# Mutating a minibinder against a Mesonia NusG-like domain

The binder covers a surface of the NusG-like N-terminal domain-containing protein from Mesonia that takes in one face of a helix, the neighbouring strands and several loops. It has 87 residues and meets this surface mainly through its first two helices. All structures and effects on binding here are computed, so they are plausible guesses rather than measurements.

Target sequence: MGWMAVYVKSRAEKKVAAQLQQQGVEVFCPLKTEIRQWSDRKKKLEVPYFPSYVFTAVQNEKSRLSILQTNGVVGFVHWLGKPAVISDAEMQEVMRFFEAYPTEQICINTFETGQLVAITTGMMKGKRGEILQHSKKYAVVAIEQLGFVLRVKVPKTAIS

Starting binder: QSKKGSSFVLLIILLNMGEDFLDDPDKAKDFLKLIARIFKRNGFISDEEHDELMEKIKKAFESDEDGNYEAFMEIMEELEEILEKNQ

Predicted structure:
Amino acid sequence: MGWMAVYVKSRAEKKVAAQLQQQGVEVFCPLKTEIRQWSDRKKKLEVPYFPSYVFTAVQNEKSRLSILQTNGVVGFVHWLGKPAVISDAEMQEVMRFFEAYPTEQICINTFETGQLVAITTGMMKGKRGEILQHSKKYAVVAIEQLGFVLRVKVPKTAIS
Amino acid sequence: QSKKGSSFVLLIILLNMGEDFLDDPDKAKDFLKLIARIFKRNGFISDEEHDELMEKIKKAFESDEDGNYEAFMEIMEELEEILEKNQ
């Protein structure tokens, strides 16, 4: 009686959502568009905002069992030994947020470990250093100052 | 007594997405407001704490300076600490 998060096999989110919709289950699985630089061309991907999760409106035990039997479904997410239930009001607020910001294109800049960069904003503006590691949107930069090496986490938009 | 645990999973899932919204200051601001409203509805923060947080969010995004990232991350850390206290 309410919304529940369904844990699904990796990369099965869209397929599970489609299968559940065909069963008459109300689902929420928002997607975003990523543009990745691949060699000499750009590749457009549709990826879920919630990796490994599909939100479902569960009305009764029959629906609950049908969802569990769907290929790619691992199970419902639990909290303290019981299925975690999300109220309709909260789910509607989340849905409205994603409706206000529909599918967007995200360009992913590629940085490499060992690359020398300059910090362009923040407390360390003007400092230069080597990338030690990086994530989707951040890099950890090693900066030498006063005989010490500092590890600074900065967004990739703040380096060049 | 509210069912704080029922919304805990939703908040964990949402907070893990925070970095995805940093490229759009309006989206980042609205995301923080969404989290604050869910916190208030579930009793994790009082009405006054919610109002203070909303003002902090507004102040953090008043300018289009590059500092919005640091302010966003500080607020995200505060929200994560609040969630941990309410486990």

Each step mutates the incumbent, the best binder so far, and is judged against it.

## Step 1: K27Y

Binder K27, on helix 2, lies against target F97 and Y101 and forms a salt bridge with E104. With tyrosine here, predicted affinity is lower, and the starting design stays. The ring touches target Y101 and P102 and hydrogen-bonds to the P102 backbone, but leaves F97. That departure may explain the loss, along with binder D26 giving up its backbone hydrogen bond to target Y101.

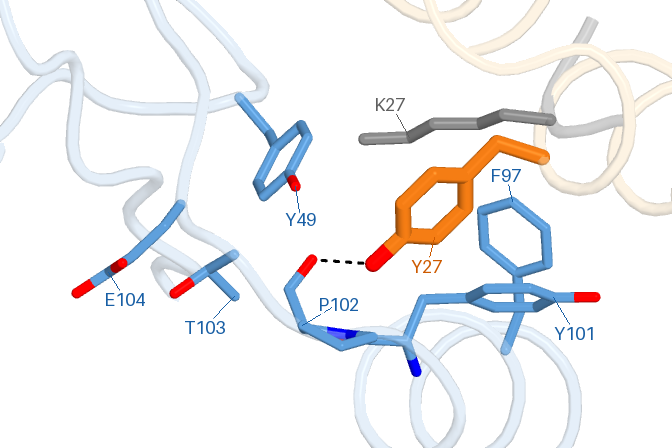
K27Y, with the old side chain gray, the new one orange and target residues, including F97, Y101, P102 and E104, blue. Dashes in these pictures mark polar contacts in a single prediction; some don't hold up in repeat predictions, and the text doesn't count them.

## Step 2: D20Q and K27M

Binder D20, on helix 1, pairs with target K32 and makes a backbone hydrogen bond to K137, while binder K27 meets target F97, Y101 and E104. Computed binding goes up, and both mutations enter the incumbent.

In a shifted pose, Q20 hydrogen-bonds to target K32 and the Y49 backbone, and rests against Y49. M27 nestles among target Y49, F97, F98 and Y101, and binder Y69 leaves target P155. Flexible, nonpolar methionine plausibly suits this aromatic cluster, though neither mutation can be credited alone.

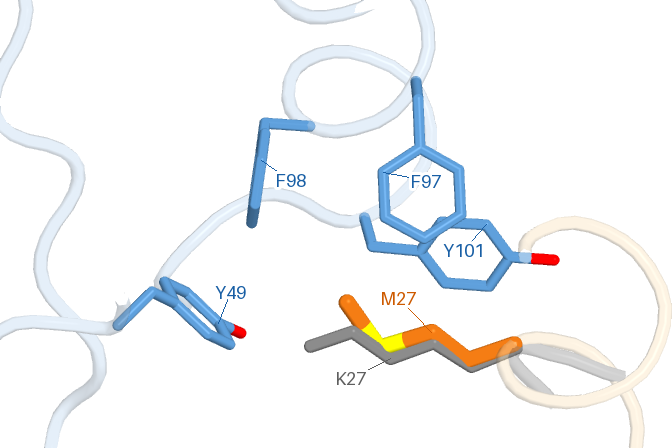
K27M among target Y49, F97, F98 and Y101, with the old binder overlaid on the new pose.

## Step 3: F21W

Binder F21, on helix 1, touches target Y49, F97 and F98. Tryptophan brings a predicted loss and is dropped. The pose moves, W21 keeps only Y49, and binder Q20 loses its hydrogen bond to target K32. The double ring is probably too bulky for this space.

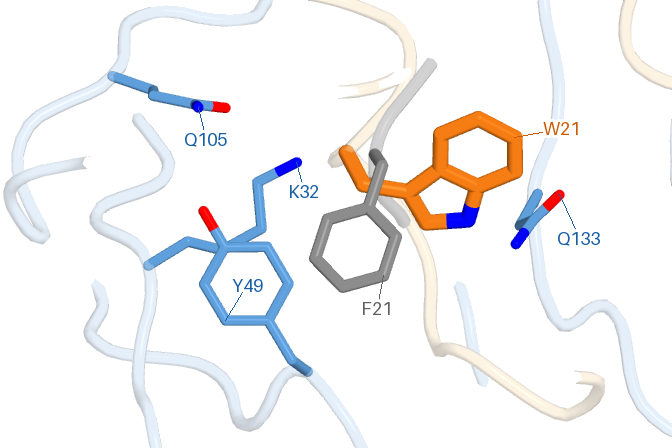
F21W near target K32 and Y49, with the old binder overlaid on the new pose.

## Step 4: S7V and L34K

Binder S7, on helix 1, hydrogen-bonds to target E90, and binder L34, on helix 2, sits against target E93, V94 and F97. Computed binding falls sharply, so the incumbent stands. No reliable pose emerges from which to read contacts. Valine lacks serine's hydroxyl and lysine brings charge to a largely nonpolar patch, so either could be responsible.

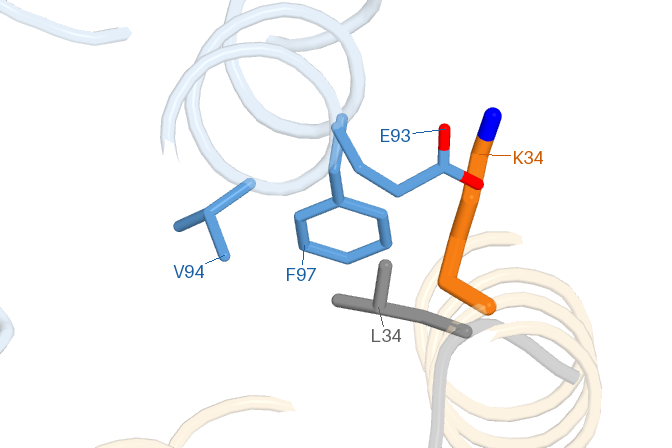
L34K with target E93, V94 and F97.

## Step 5: Q20M and D66W

Binder Q20 hydrogen-bonds to target K32 and Y49, while D66, on binder helix 4, only grazes target K153. Predicted affinity is about the same, and neither mutation is kept. In a shifted pose, M20 stays against target Y49 and makes a backbone hydrogen bond to K32. W66 leans on K153, and binder D23 gains a salt bridge to K32. These contacts may simply offset those given up.

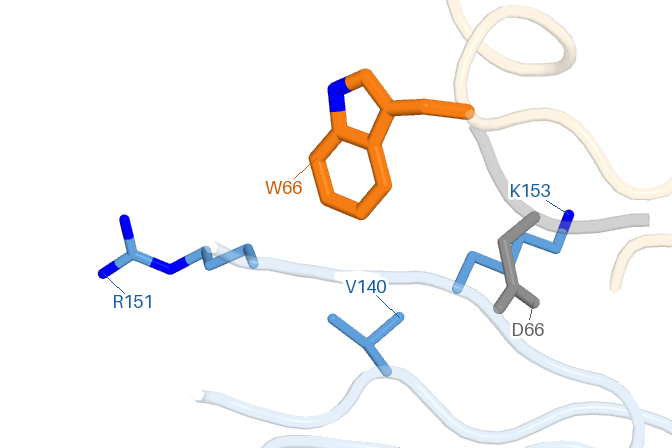
D66W near target V140, R151 and K153, with the old binder overlaid on the new pose.

## Step 6: N16E

Binder N16, on helix 1, has no lasting contact with the target. Glutamate leaves computed binding level and is not retained. It just brushes target Y53, probably too lightly to matter.

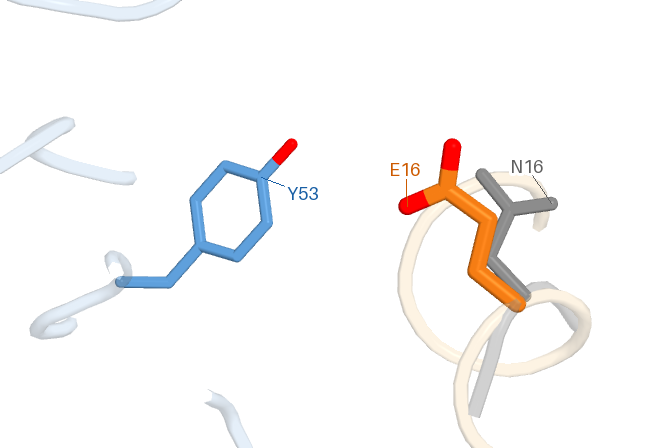
N16E beside target Y53, with the old binder overlaid on the new pose.

## Step 7: L10M

Binder L10, on helix 1, is seated against target F55, I86, E90 and V94. Predicted affinity hardly moves with methionine, so leucine stays. M10 retains F55, I86 and V94, while binder I38 picks up target E90. Either nonpolar side chain appears to fill the site.

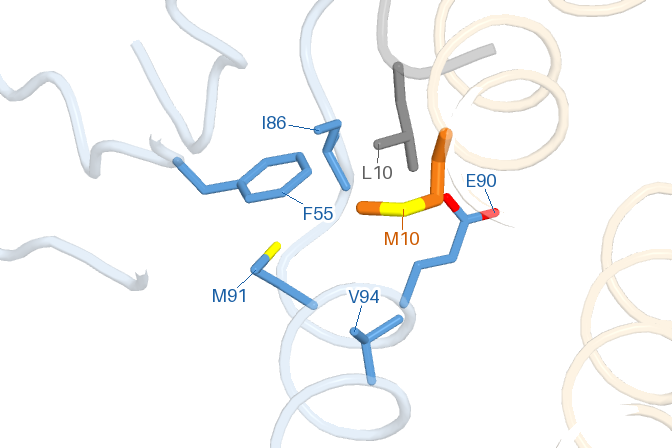
L10M among target F55, I86, E90 and V94.

## Step 8: I35L and R41S

On binder helix 2, I35 makes no regular target contact, while R41 lies against target E90 and forms a salt bridge with E93. The pair gives no clear predicted gain or loss and is set aside. Neither new residue engages the target, and binder Q20 no longer rests on target Y49. The salt bridge from position 41 seems dispensable here.

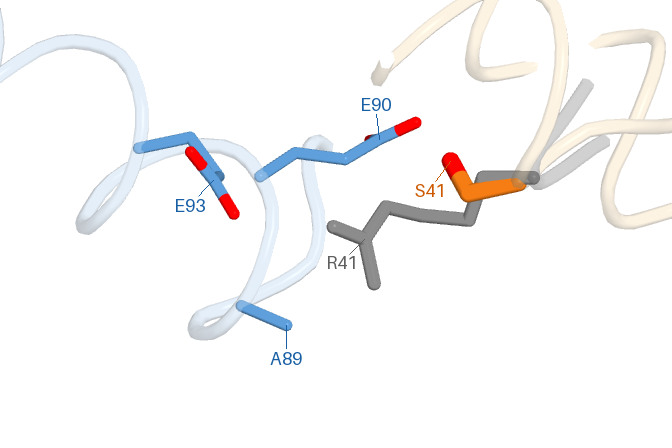
R41S near target A89, E90 and E93.

## Step 9: D24N

D24, in a binder loop, only skims target Y101. Predicted affinity is higher with asparagine, which joins the incumbent. N24 hydrogen-bonds to target E104. A neutral amide can donate a bond to a carboxylate that aspartate would repel, which likely accounts for the gain.

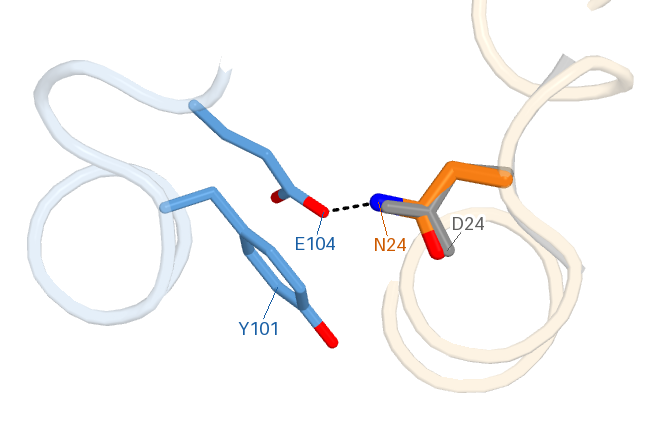
D24N with target Y101 and E104, the old binder overlaid on the new pose.

## Step 10: S6M and L34A

Binder S6, on helix 1, touches target V85 and hydrogen-bonds to its backbone, while binder L34 covers target E93, V94 and F97. The predicted loss is large, and both mutations are discarded.

M6 still touches V85 but loses the bond. A34 barely reaches E93, against which binder R37 and I38 now settle. Both steps that replace L34 fare badly, hinting that its nonpolar bulk matters, but each includes a second mutation.

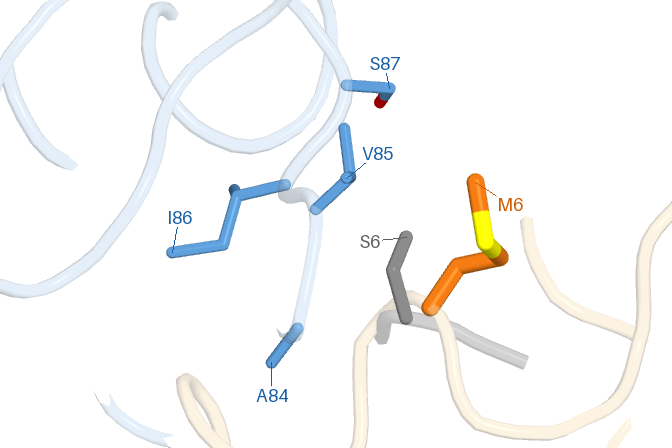
S6M beside target A84, V85, I86 and S87.

## Step 11: F31T and E70Q

F31, on binder helix 2, rests on target F97, whereas E70, on binder helix 4, has no consistent target partner. Computed binding goes down steeply, and the incumbent holds. The pose shifts, bringing binder Y69 against target K153, and T31 scarcely meets F97. Since Q70 remains unengaged, lost aromatic packing is the likelier cause, though it is not isolated.

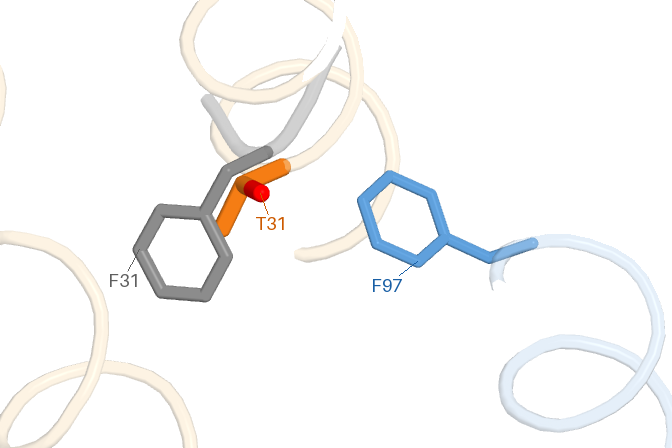
F31T beside target F97.

## Step 12: Q20L and R41S

Binder Q20 holds target K32 and the Y49 backbone through hydrogen bonds, and binder R41 pairs with target E93. Predicted affinity is lower, so the pair is rejected. L20 only brushes K32 and Y49, and S41 finds no stable partner. Because R41S was tolerated in step 8, suspicion falls on branched leucine, which may be unable to keep the contacts that glutamine and methionine manage.

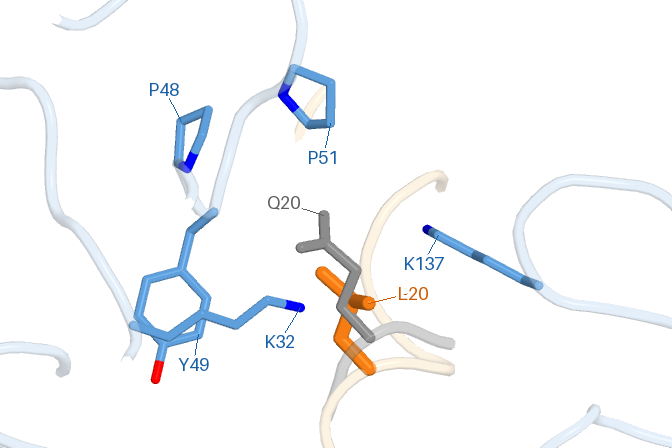
Q20L near target K32, Y49 and K137.

## Step 13: F31Y and Y69W

Binder F31 contacts target F97, while Y69, on binder helix 4, has no persistent target contact in the incumbent. Computed binding is essentially unchanged, and neither mutation is carried forward.

Y31 keeps F97, suggesting that either ring serves, and W69 reaches target P155. Binder M17 trades target Y49 for P51 and Y53. Binder Q20 exchanges its bond to the Y49 backbone for a backbone hydrogen bond to target K32.

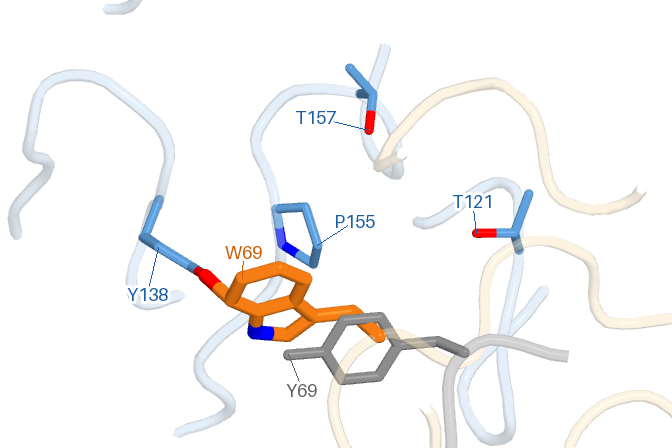
Y69W near target Y138, P155 and T157.

## Step 14: F21M

Binder F21 sits among target Y49, F97 and F98. With methionine, predicted affinity is similar, so phenylalanine remains. M21 preserves all three contacts, and binder D23 gains one with target I106. Set beside tryptophan, this suggests that fit matters more than aromaticity.

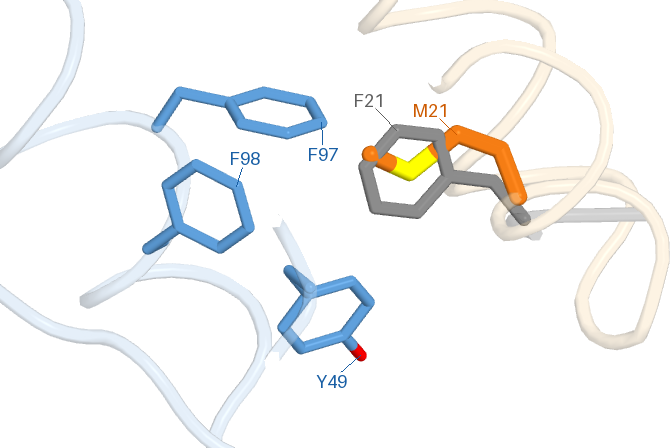
F21M among target Y49, F97 and F98.

## Step 15: M17N

Binder M17, on helix 1, lies against target Y49 and F50. Asparagine yields a predicted gain and becomes part of the incumbent. N17 touches only F50 and shows no new hydrogen bond to the target, so the contacts do not explain the improvement.

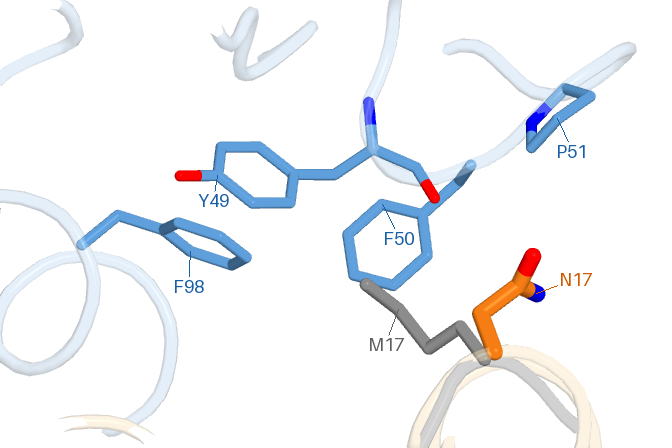
M17N near target Y49, F50, P51 and F98.

## Step 16: L10K

Binder L10 occupies the patch formed by target F55, I86 and V94. Predicted affinity is far lower with lysine, and leucine is retained. K10 keeps I86 and V94 but loses F55. Binder L34 also parts from target V94, and binder N42 loses its hydrogen bond to target E90. Since methionine is tolerated, the likely cost is placing a charge in nonpolar surroundings.

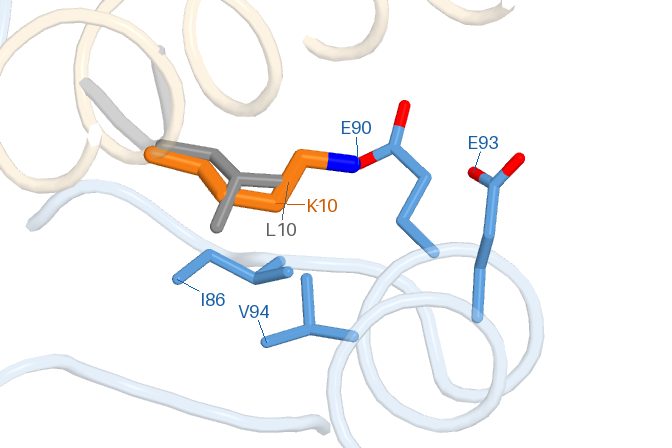
L10K near target I86, E90, E93 and V94, with the old binder overlaid on the new pose.

## Step 17: I38L

Binder I38, on helix 2, makes glancing contact with target E90. Computed binding holds steady with leucine, leaving the incumbent as it is. L38 lies against target E90 and E93, and binder G5 gains a backbone hydrogen bond to target W79. Nonpolar contact with these charged residues presumably adds little.

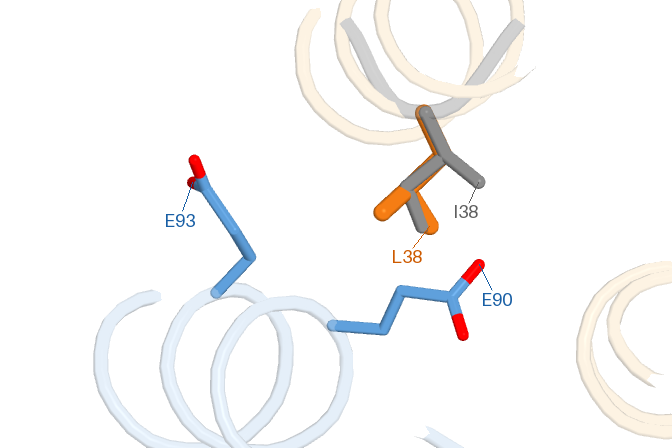
I38L beside target E90 and E93, with the old binder overlaid on the new pose.

## Step 18: I12M

Binder I12, on helix 1, just grazes target W79. Methionine makes no appreciable difference to predicted affinity and is not adopted. M12 has no sustained target contact, suggesting a peripheral position. Elsewhere, binder F21 reaches target F50, and binder D23 forms a salt bridge with target K32.

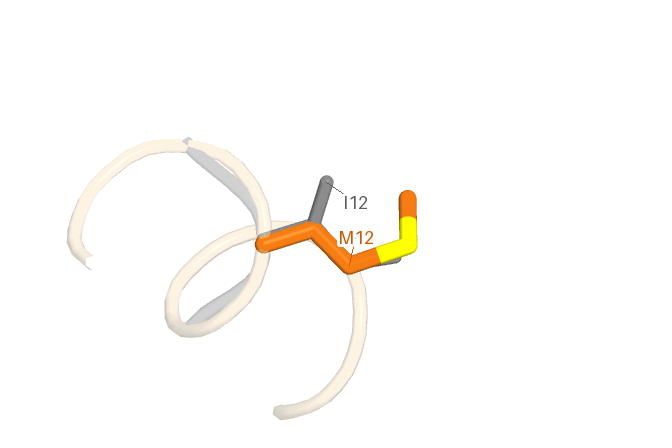
I12M, with the old binder overlaid on the new pose and no target residue near enough to draw.

## The final design

The best design is the incumbent from step 15, carrying M17N, D20Q, D24N and K27M. Its predicted affinity is far higher than that of the starting binder, and its interface is modelled with confidence.

Final binder: QSKKGSSFVLLIILLNNGEQFLDNPDMAKDFLKLIARIFKRNGFISDEEHDELMEKIKKAFESDEDGNYEAFMEIMEELEEILEKNQ

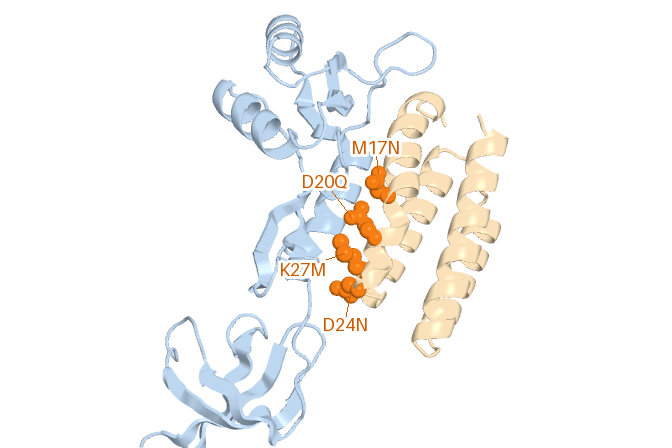
The final complex, with the target pale blue, the binder pale orange and the side chains that differ from the start as orange spheres.

## What this target wants from a binder

The predictions favor a nonpolar core across two helices. Binder position 10 suits leucine or methionine against target F55, I86 and V94. The target's aromatic cluster of Y49, F97, F98 and Y101 suits phenylalanine or methionine at binder position 21. Paired mutations also point to methionine at 27, an aromatic ring at 31 and leucine at 34. Binder F8, V9, I13 and L14 extend this core but are untested.

Around the edge, the favored design has neutral amides at binder positions 17, 20 and 24, the last two hydrogen-bonding to target K32 and E104 respectively. It also keeps binder S6 and S7, which bond to the target's V85 backbone and E90.

The predictions argue against lysine at 10, tryptophan at 21 and tyrosine at 27, and less certainly against leucine at 20, threonine at 31 and alanine or lysine at 34. Added contacts from helix 4 or position 38 bring no evident predicted gain.